# Minibinder design against bacterial ribosome-binding factor A

The target is bacterial ribosome-binding factor A.

Target sequence: MSKMRAERVGEQMKKELMDIINNKVKDPRIGFITITDVQVTNDLSLAKVYLTVLGNEKEVDDTFKALEKAKGFIKSELGSRMRLRIVPELQFEYDHSIEYGNKIEKMIQDLHKKD

Starting minibinder: EEDDEPKEGETEEEVARRFRRRIRRLQRKYAGGFEYLYEKNGGTYDPEQAELATRLFILEILEAIRDYKRARRRAQ

Backbone model:
């Protein structure tokens, strides 16, 4: 499968997942989250969902527990929205790179590149 | 919001308006994020958490700029 197709699927998944989590998952343990990246394997079997949570360690842990509990619902909504025959397995990961500035610096470098 | 999505046949003016709307939405989102931090911490907030919120805001602004550049090229 094309690397570009997996990248485009990841970009669309990022947008859909933010809406699903913010507006459809009704678990009060979910704090203020931002999905920073979604990386999908080329065969579309797995999607690593990188996110950041504002708050202390307990609030972060509670958010991840709520996302894991809701994973089946989130996959169902995602599959419907994206018209996917097989929805990738979702792995939710905390994005530590934003806390150290690495991701912002990488984005700035990417914006300087010509298309 | 659906208006964040590029549409086939967009003019440059439509792309610019969609971009400005996205920027305003991001401003409101992160103003809400700072209020969230303030309320959770009893009327103060941890400087490290404020910095994190600022970095996320900056990241989303940069992504909006990237998407704007892509959409403007298609409209040309």

All structures and binding outcomes described here come from computation, not from experimental measurement.

## L59Q

The first mutant carries L59Q in the binder's second helix, where leucine rests against target T36, I98 and K103. It shows a large predicted loss relative to the template, the leading design on which each edit is made. The mutant cannot be placed reliably on the target, so its contacts are unknown. A polar amide is probably a poor substitute for leucine on this partly hydrophobic surface.

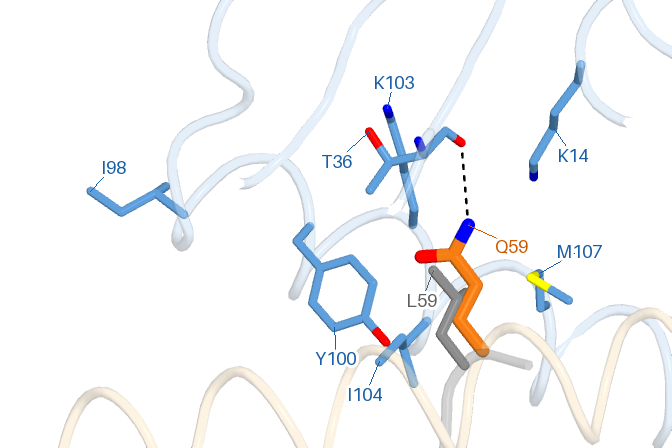
L59Q, with the old side chain in gray, the new one in orange, and target residues including T36, I98 and K103 in blue. Each close-up shows one of several predicted models, with close polar atoms joined by dashes; some don't hold up in repeat predictions, and the text doesn't count them.

## K69R

Binder K69, further along helix 2, hydrogen-bonds to the backbone of target L111. K69R leaves predicted binding essentially unchanged, and the template stays. Arginine makes the same bond, so the two long, positive donors appear interchangeable here.

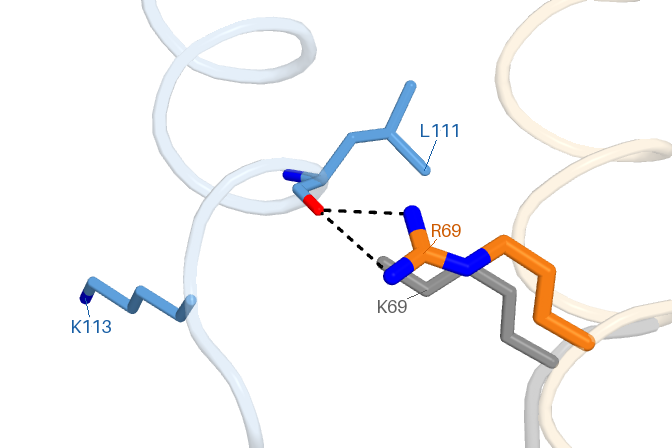
K69R beside target L111 and K113.

## G33T

G33T adds a side chain in binder helix 1, where glycine only grazes target F32 and L54. The edit is expected to hurt badly and is discarded. No dependable bound arrangement emerges. Threonine's branched side chain may be too bulky for this spot, and it is also an indifferent helix former.

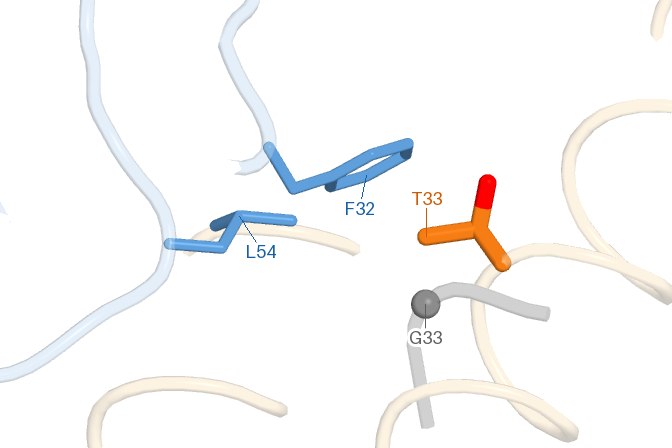
G33T with target F32 and L54.

## R73M

Near the end of helix 2, binder R73 lies against target D115. With R73M there is neither a predicted gain nor a loss, so arginine remains. Methionine only brushes D115, which suggests that this contact at the target's tail contributes little.

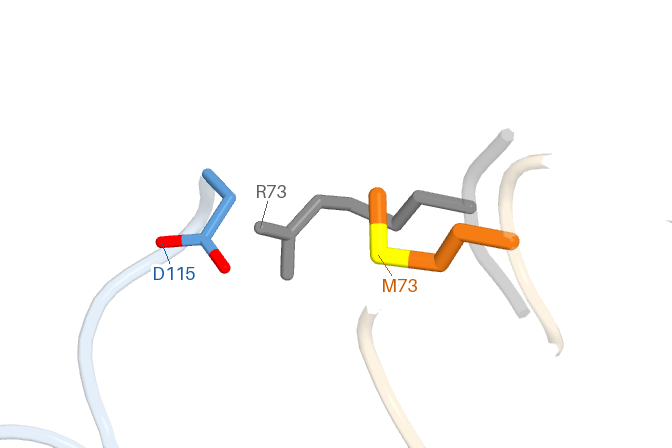
R73M next to target D115.

## G33A

G33A puts a methyl group on the binder glycine that skims target F32 and L54. Predicted binding holds about level, and the edit is not kept. Alanine settles against F32, while binder Q49 loses its hydrogen bond to the backbone of target G55. A methyl seems to fit in this template, though without net benefit.

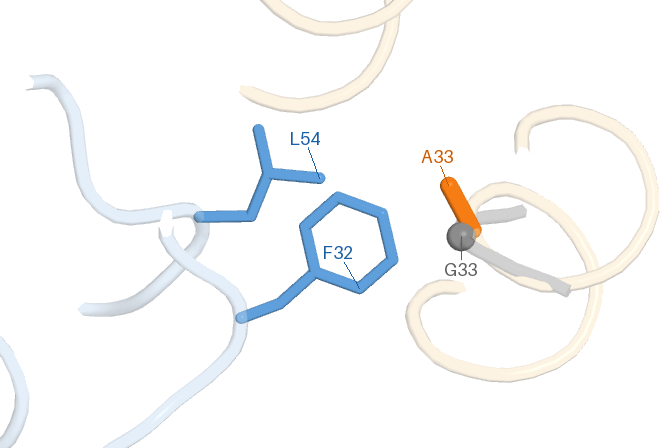
G33A near target F32 and L54.

## R55L

Binder R55, in helix 2, hydrogen-bonds to the backbone of target I98 and E99 and leans on I98 and I104. R55L brings a large predicted loss and is dropped. The modelled complex is too uncertain to give contacts. Leucine is hydrophobic, but it lacks arginine's reach and side-chain donors, and either could matter here.

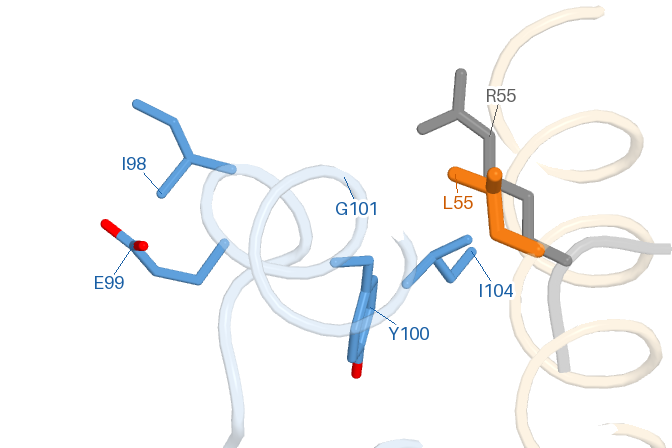
R55L with target I98, E99 and I104.

## R55S

R55S places a small polar residue at the same binder position, where arginine bonds to the target backbone at I98 and E99 and covers I98 and I104. This edit is expected to hurt, so R55 stays.

Serine touches target Y100 instead. Nearby, binder L59 shifts from target T36 toward I104, and binder L62 leaves target L111. Both replacements are shorter and uncharged, so arginine's combination of length and a polar tip probably helps seat helix 2. Why serine costs less than leucine is unclear.

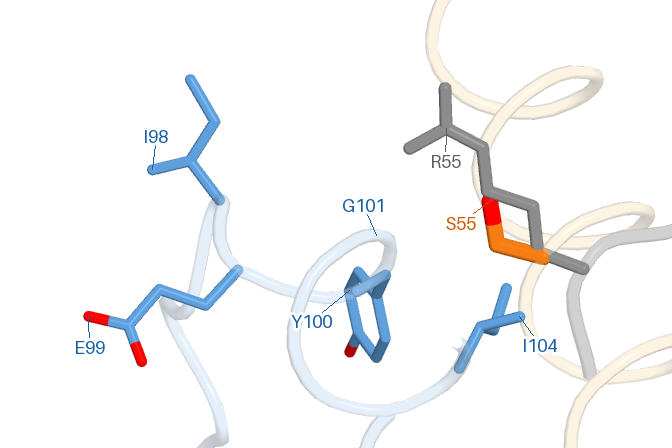
R55S among target I98, E99, Y100 and I104.

## K29Y

In helix 1, binder K29 contacts only target F32. K29Y gives a predicted gain, and this mutant becomes the template.

Tyrosine keeps the F32 contact, extends to target M18 and N22, and hydrogen-bonds to the backbone of target I33. The likely advantage is a broad ring that covers hydrophobic surface while presenting its hydroxyl to a backbone partner.

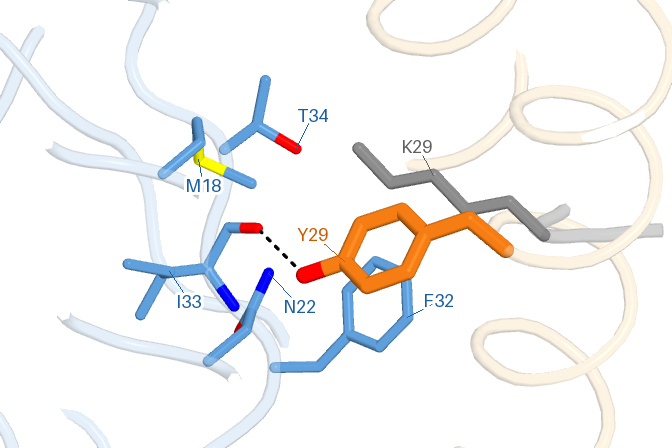
K29Y with target M18, N22, F32 and I33.

## R73Q

In the new template, binder R73 forms a salt bridge with target D115. R73Q makes no appreciable difference to predicted binding and is not adopted. Glutamine has no lasting contact with the target. Together with the methionine result, this suggests that the charge pair is dispensable, perhaps because it is exposed to water.

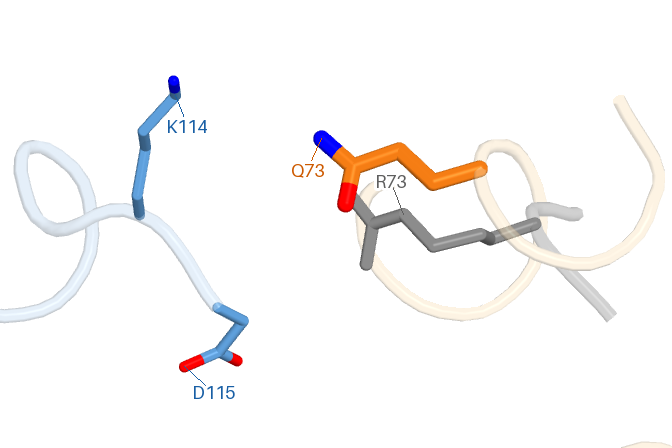
R73Q beside target K114 and D115.

## G33A on the Y29 template

G33A is now made with Y29 present, at a binder glycine that still lies just within reach of target F32 and L54. This time the result is a predicted loss, and glycine is retained.

Alanine again meets F32, but binder Y30 loses F32 and binder Y36 loses L54. With tyrosine at 29, helix 1 may have less freedom to accommodate a methyl. An edit that is neutral in one background need not be neutral in another.

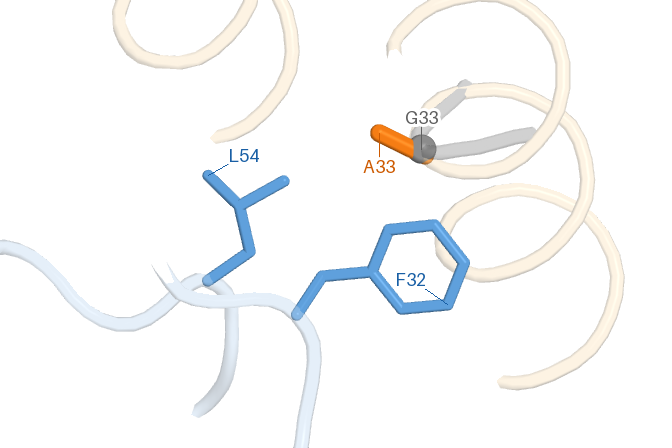
G33A in the Y29 template, with target F32 and L54.

## D46E

D46E lengthens an acidic side chain in the loop between the binder's helices, where aspartate makes no consistent target contact. It is expected neither to help nor to hurt, and the template is unchanged. Glutamate also stays clear of the target, as might be expected of a conservative edit away from the interface.

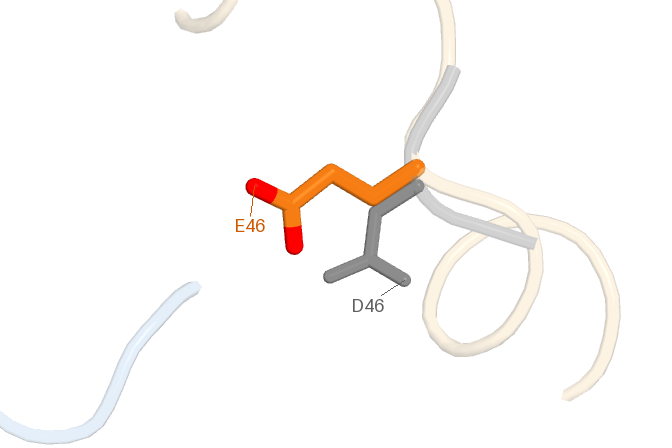
D46E, with no target residue near enough to be drawn.

## E63I

Binder E63, in helix 2, forms a salt bridge with target K14 and touches M107. Predicted binding is about the same with E63I, which is not carried forward. Isoleucine keeps the M107 contact, and binder E60 leaves target T34 to pair with K14. That substitute salt bridge may mask the cost of removing E63.

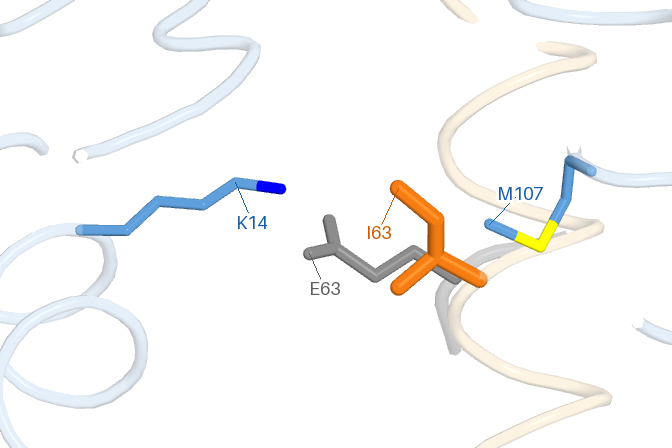
E63I with target K14 and M107.

## L62M

L62M alters the helix 2 leucine that sits against target M107 and L111. A predicted loss follows, and the binder keeps leucine.

Methionine reaches the same target residues, but neighbouring contacts disappear: binder R55 with I98, binder L59 with T36, and binder E63 with M107. The longer, more flexible side chain may shift how the helix lies, so hydrophobicity alone does not seem sufficient.

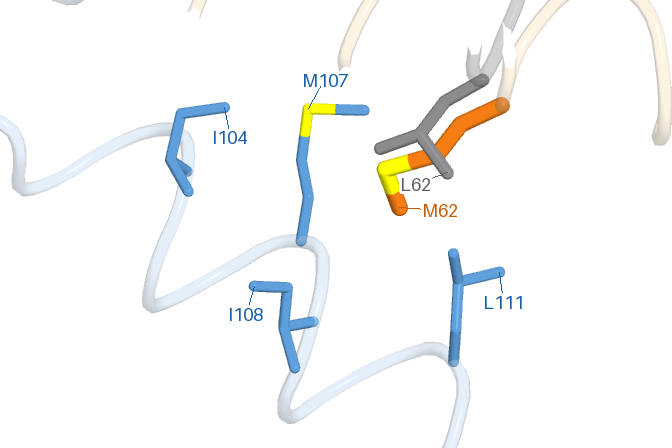
L62M against target I104, M107, I108 and L111.

## E60T

Binder E60, also in helix 2, rests against T34 on a target strand. E60T is expected to help, and it joins K29Y in the template.

Threonine makes only a glancing contact with T34. Binder L62 gains target I108, although binder R55 loses its hydrogen bonds to the target backbone and binder E63 loses M107. These contacts do not clearly explain the gain. One possibility is that a small neutral residue avoids partly burying a charge beside T34.

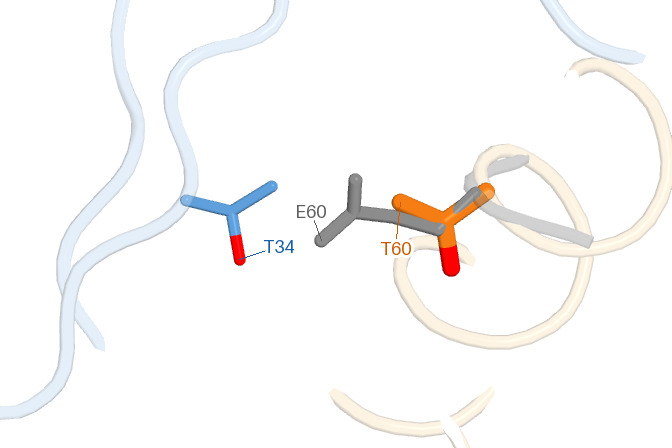
E60T next to target T34.

## Y29F

Y29F removes the hydroxyl from binder Y29, which contacts target M18, N22 and F32 and, in this template, hydrogen-bonds to N22 and the I33 backbone. The predicted loss is large, and tyrosine stays.

Phenylalanine preserves the ring's contacts but cannot make the hydrogen bonds. Since only the hydroxyl differs, the comparison points strongly to those bonds as central to tyrosine's value here.

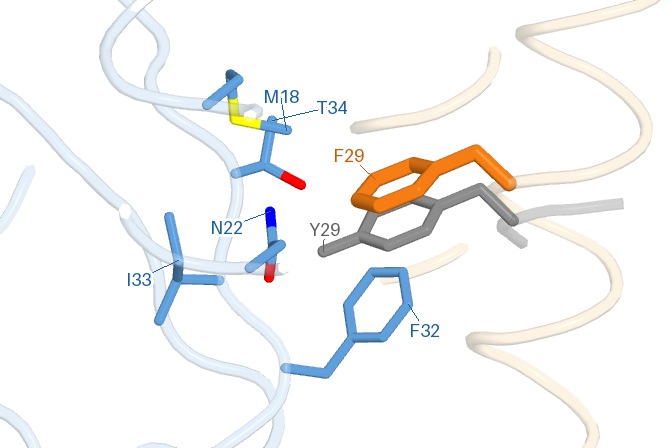
Y29F with target M18, N22, F32 and I33.

## K40V

Late in helix 1, binder K40 forms a salt bridge with target E59. K40V yields a predicted gain and is added to the template.

Valine touches E59 without any charge pairing. Binder Q49 switches its hydrogen bond from the target G55 backbone to N56, and binder R55 regains its bond to the I98 backbone. The salt bridge may have been worth little, and a compact side chain may let the binder settle better against the neighbouring target loop.

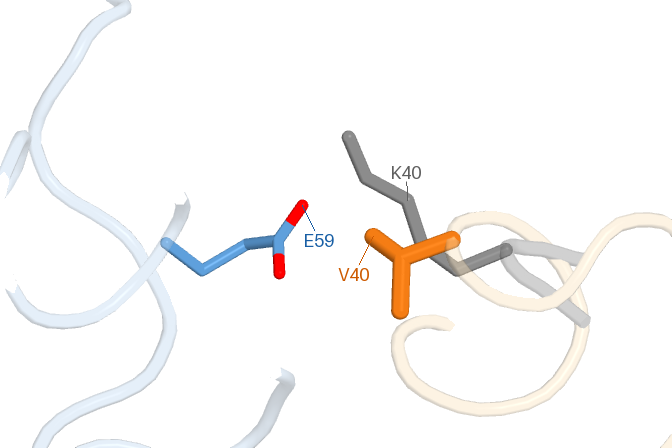
K40V beside target E59.

## L37F

L37F enlarges the helix 1 leucine that lies against target L54. It is expected to hurt considerably and is set aside.

Phenylalanine loses L54 and merely grazes target G55. Binder Y36 also loses L54, binder Q49 returns from N56 to the G55 backbone, and binder E5 loses its salt bridge with target K15. The rigid ring probably does not fit the space that leucine fills, disturbing the cluster around L54.

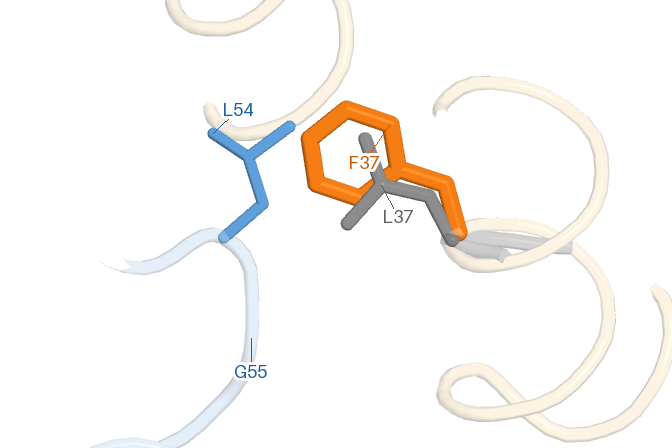
L37F near target L54 and G55.

## N41K

Binder N41, in helix 1, has only a marginal contact with target N56. N41K registers a predicted loss, leaving the template as it is.

Lysine forms a salt bridge with target E59, but binder V40 loses its E59 contact and binder Q49 trades N56 for the G55 backbone. This largely reverses the changes seen with K40V, suggesting that a lysine paired with E59 favors a less productive arrangement.

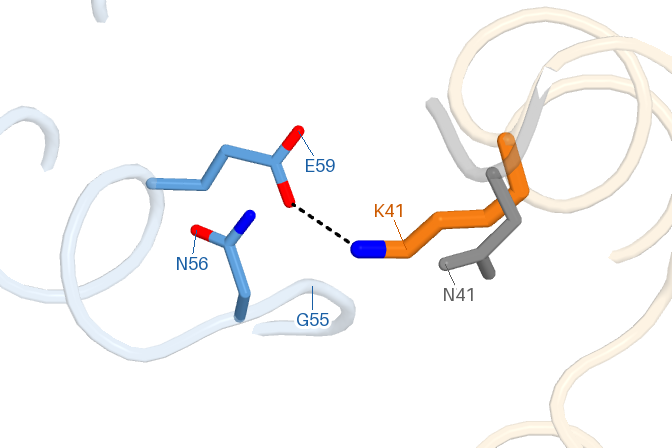
N41K with target G55, N56 and E59.

## K69F

K69F introduces an aromatic ring at binder K69, which in this template only skims target L111. Predicted binding scarcely moves, and lysine is kept. Phenylalanine finds no stable partner on the target. As with arginine earlier, the result suggests a tolerant position at the edge of the interface.

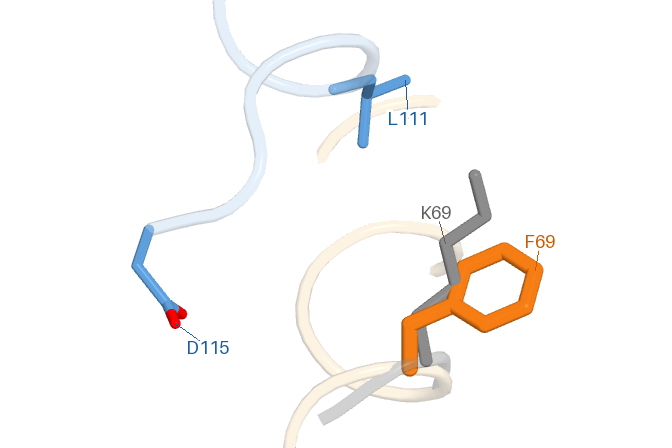
K69F near target L111 and D115.

## The resulting design

The best design combines K29Y, E60T and K40V. It shows a large predicted gain over the starting minibinder, and its interface is modelled with confidence.

Final sequence: EEDDEPKEGETEEEVARRFRRRIRRLQRYYAGGFEYLYEVNGGTYDPEQAELATRLFILTILEAIRDYKRARRRAQ

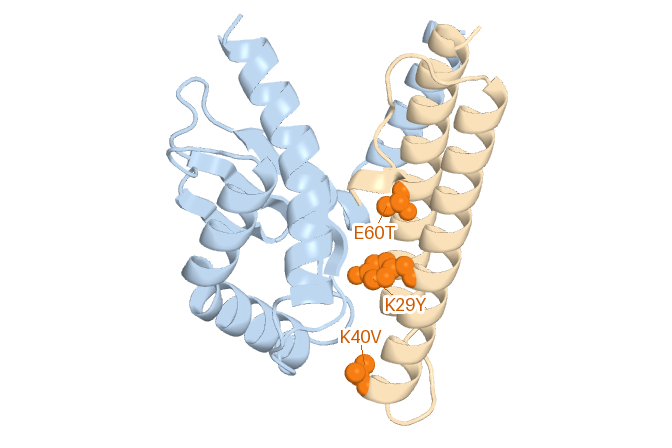
The whole final complex, with the target in pale blue, the binder in pale orange, and side chains that differ from the start as orange spheres.

## What the predictions favor

On binder helix 1, the predictions favor tyrosine at 29, with its ring against target M18, N22 and F32 and its hydroxyl bonded to N22 and the I33 backbone. Position 33 is best left as glycine, and position 37 prefers leucine to phenylalanine against target L54. Binder Y30 and Y36 also contact this region, but neither is tested by an edit.

On helix 2, the favored residues are a long, polar-tipped arginine at 55 beside target I98 and I104, leucine at 59 near target K103, and leucine at 62 against target M107, I108 and L111. Binder L52, A53, L56, I58 and I65 complete this hydrophobic face, though their individual contributions are untested.

Compact, neutral side chains are preferred at binder 40 and 60, where valine and threonine replace charged residues. Positions 46, 69 and 73 tolerate the edits tried, as does 63 while E60 is available to pair with target K14.

The predictions argue against adding bulk near target F32 and L54, removing the Y29 hydroxyl, shortening R55, putting glutamine at 59 or methionine at 62, and placing a lysine at 40 or 41 to pair with target E59. Overall, they reward close fit and well-placed hydrogen bonds more than peripheral salt bridges.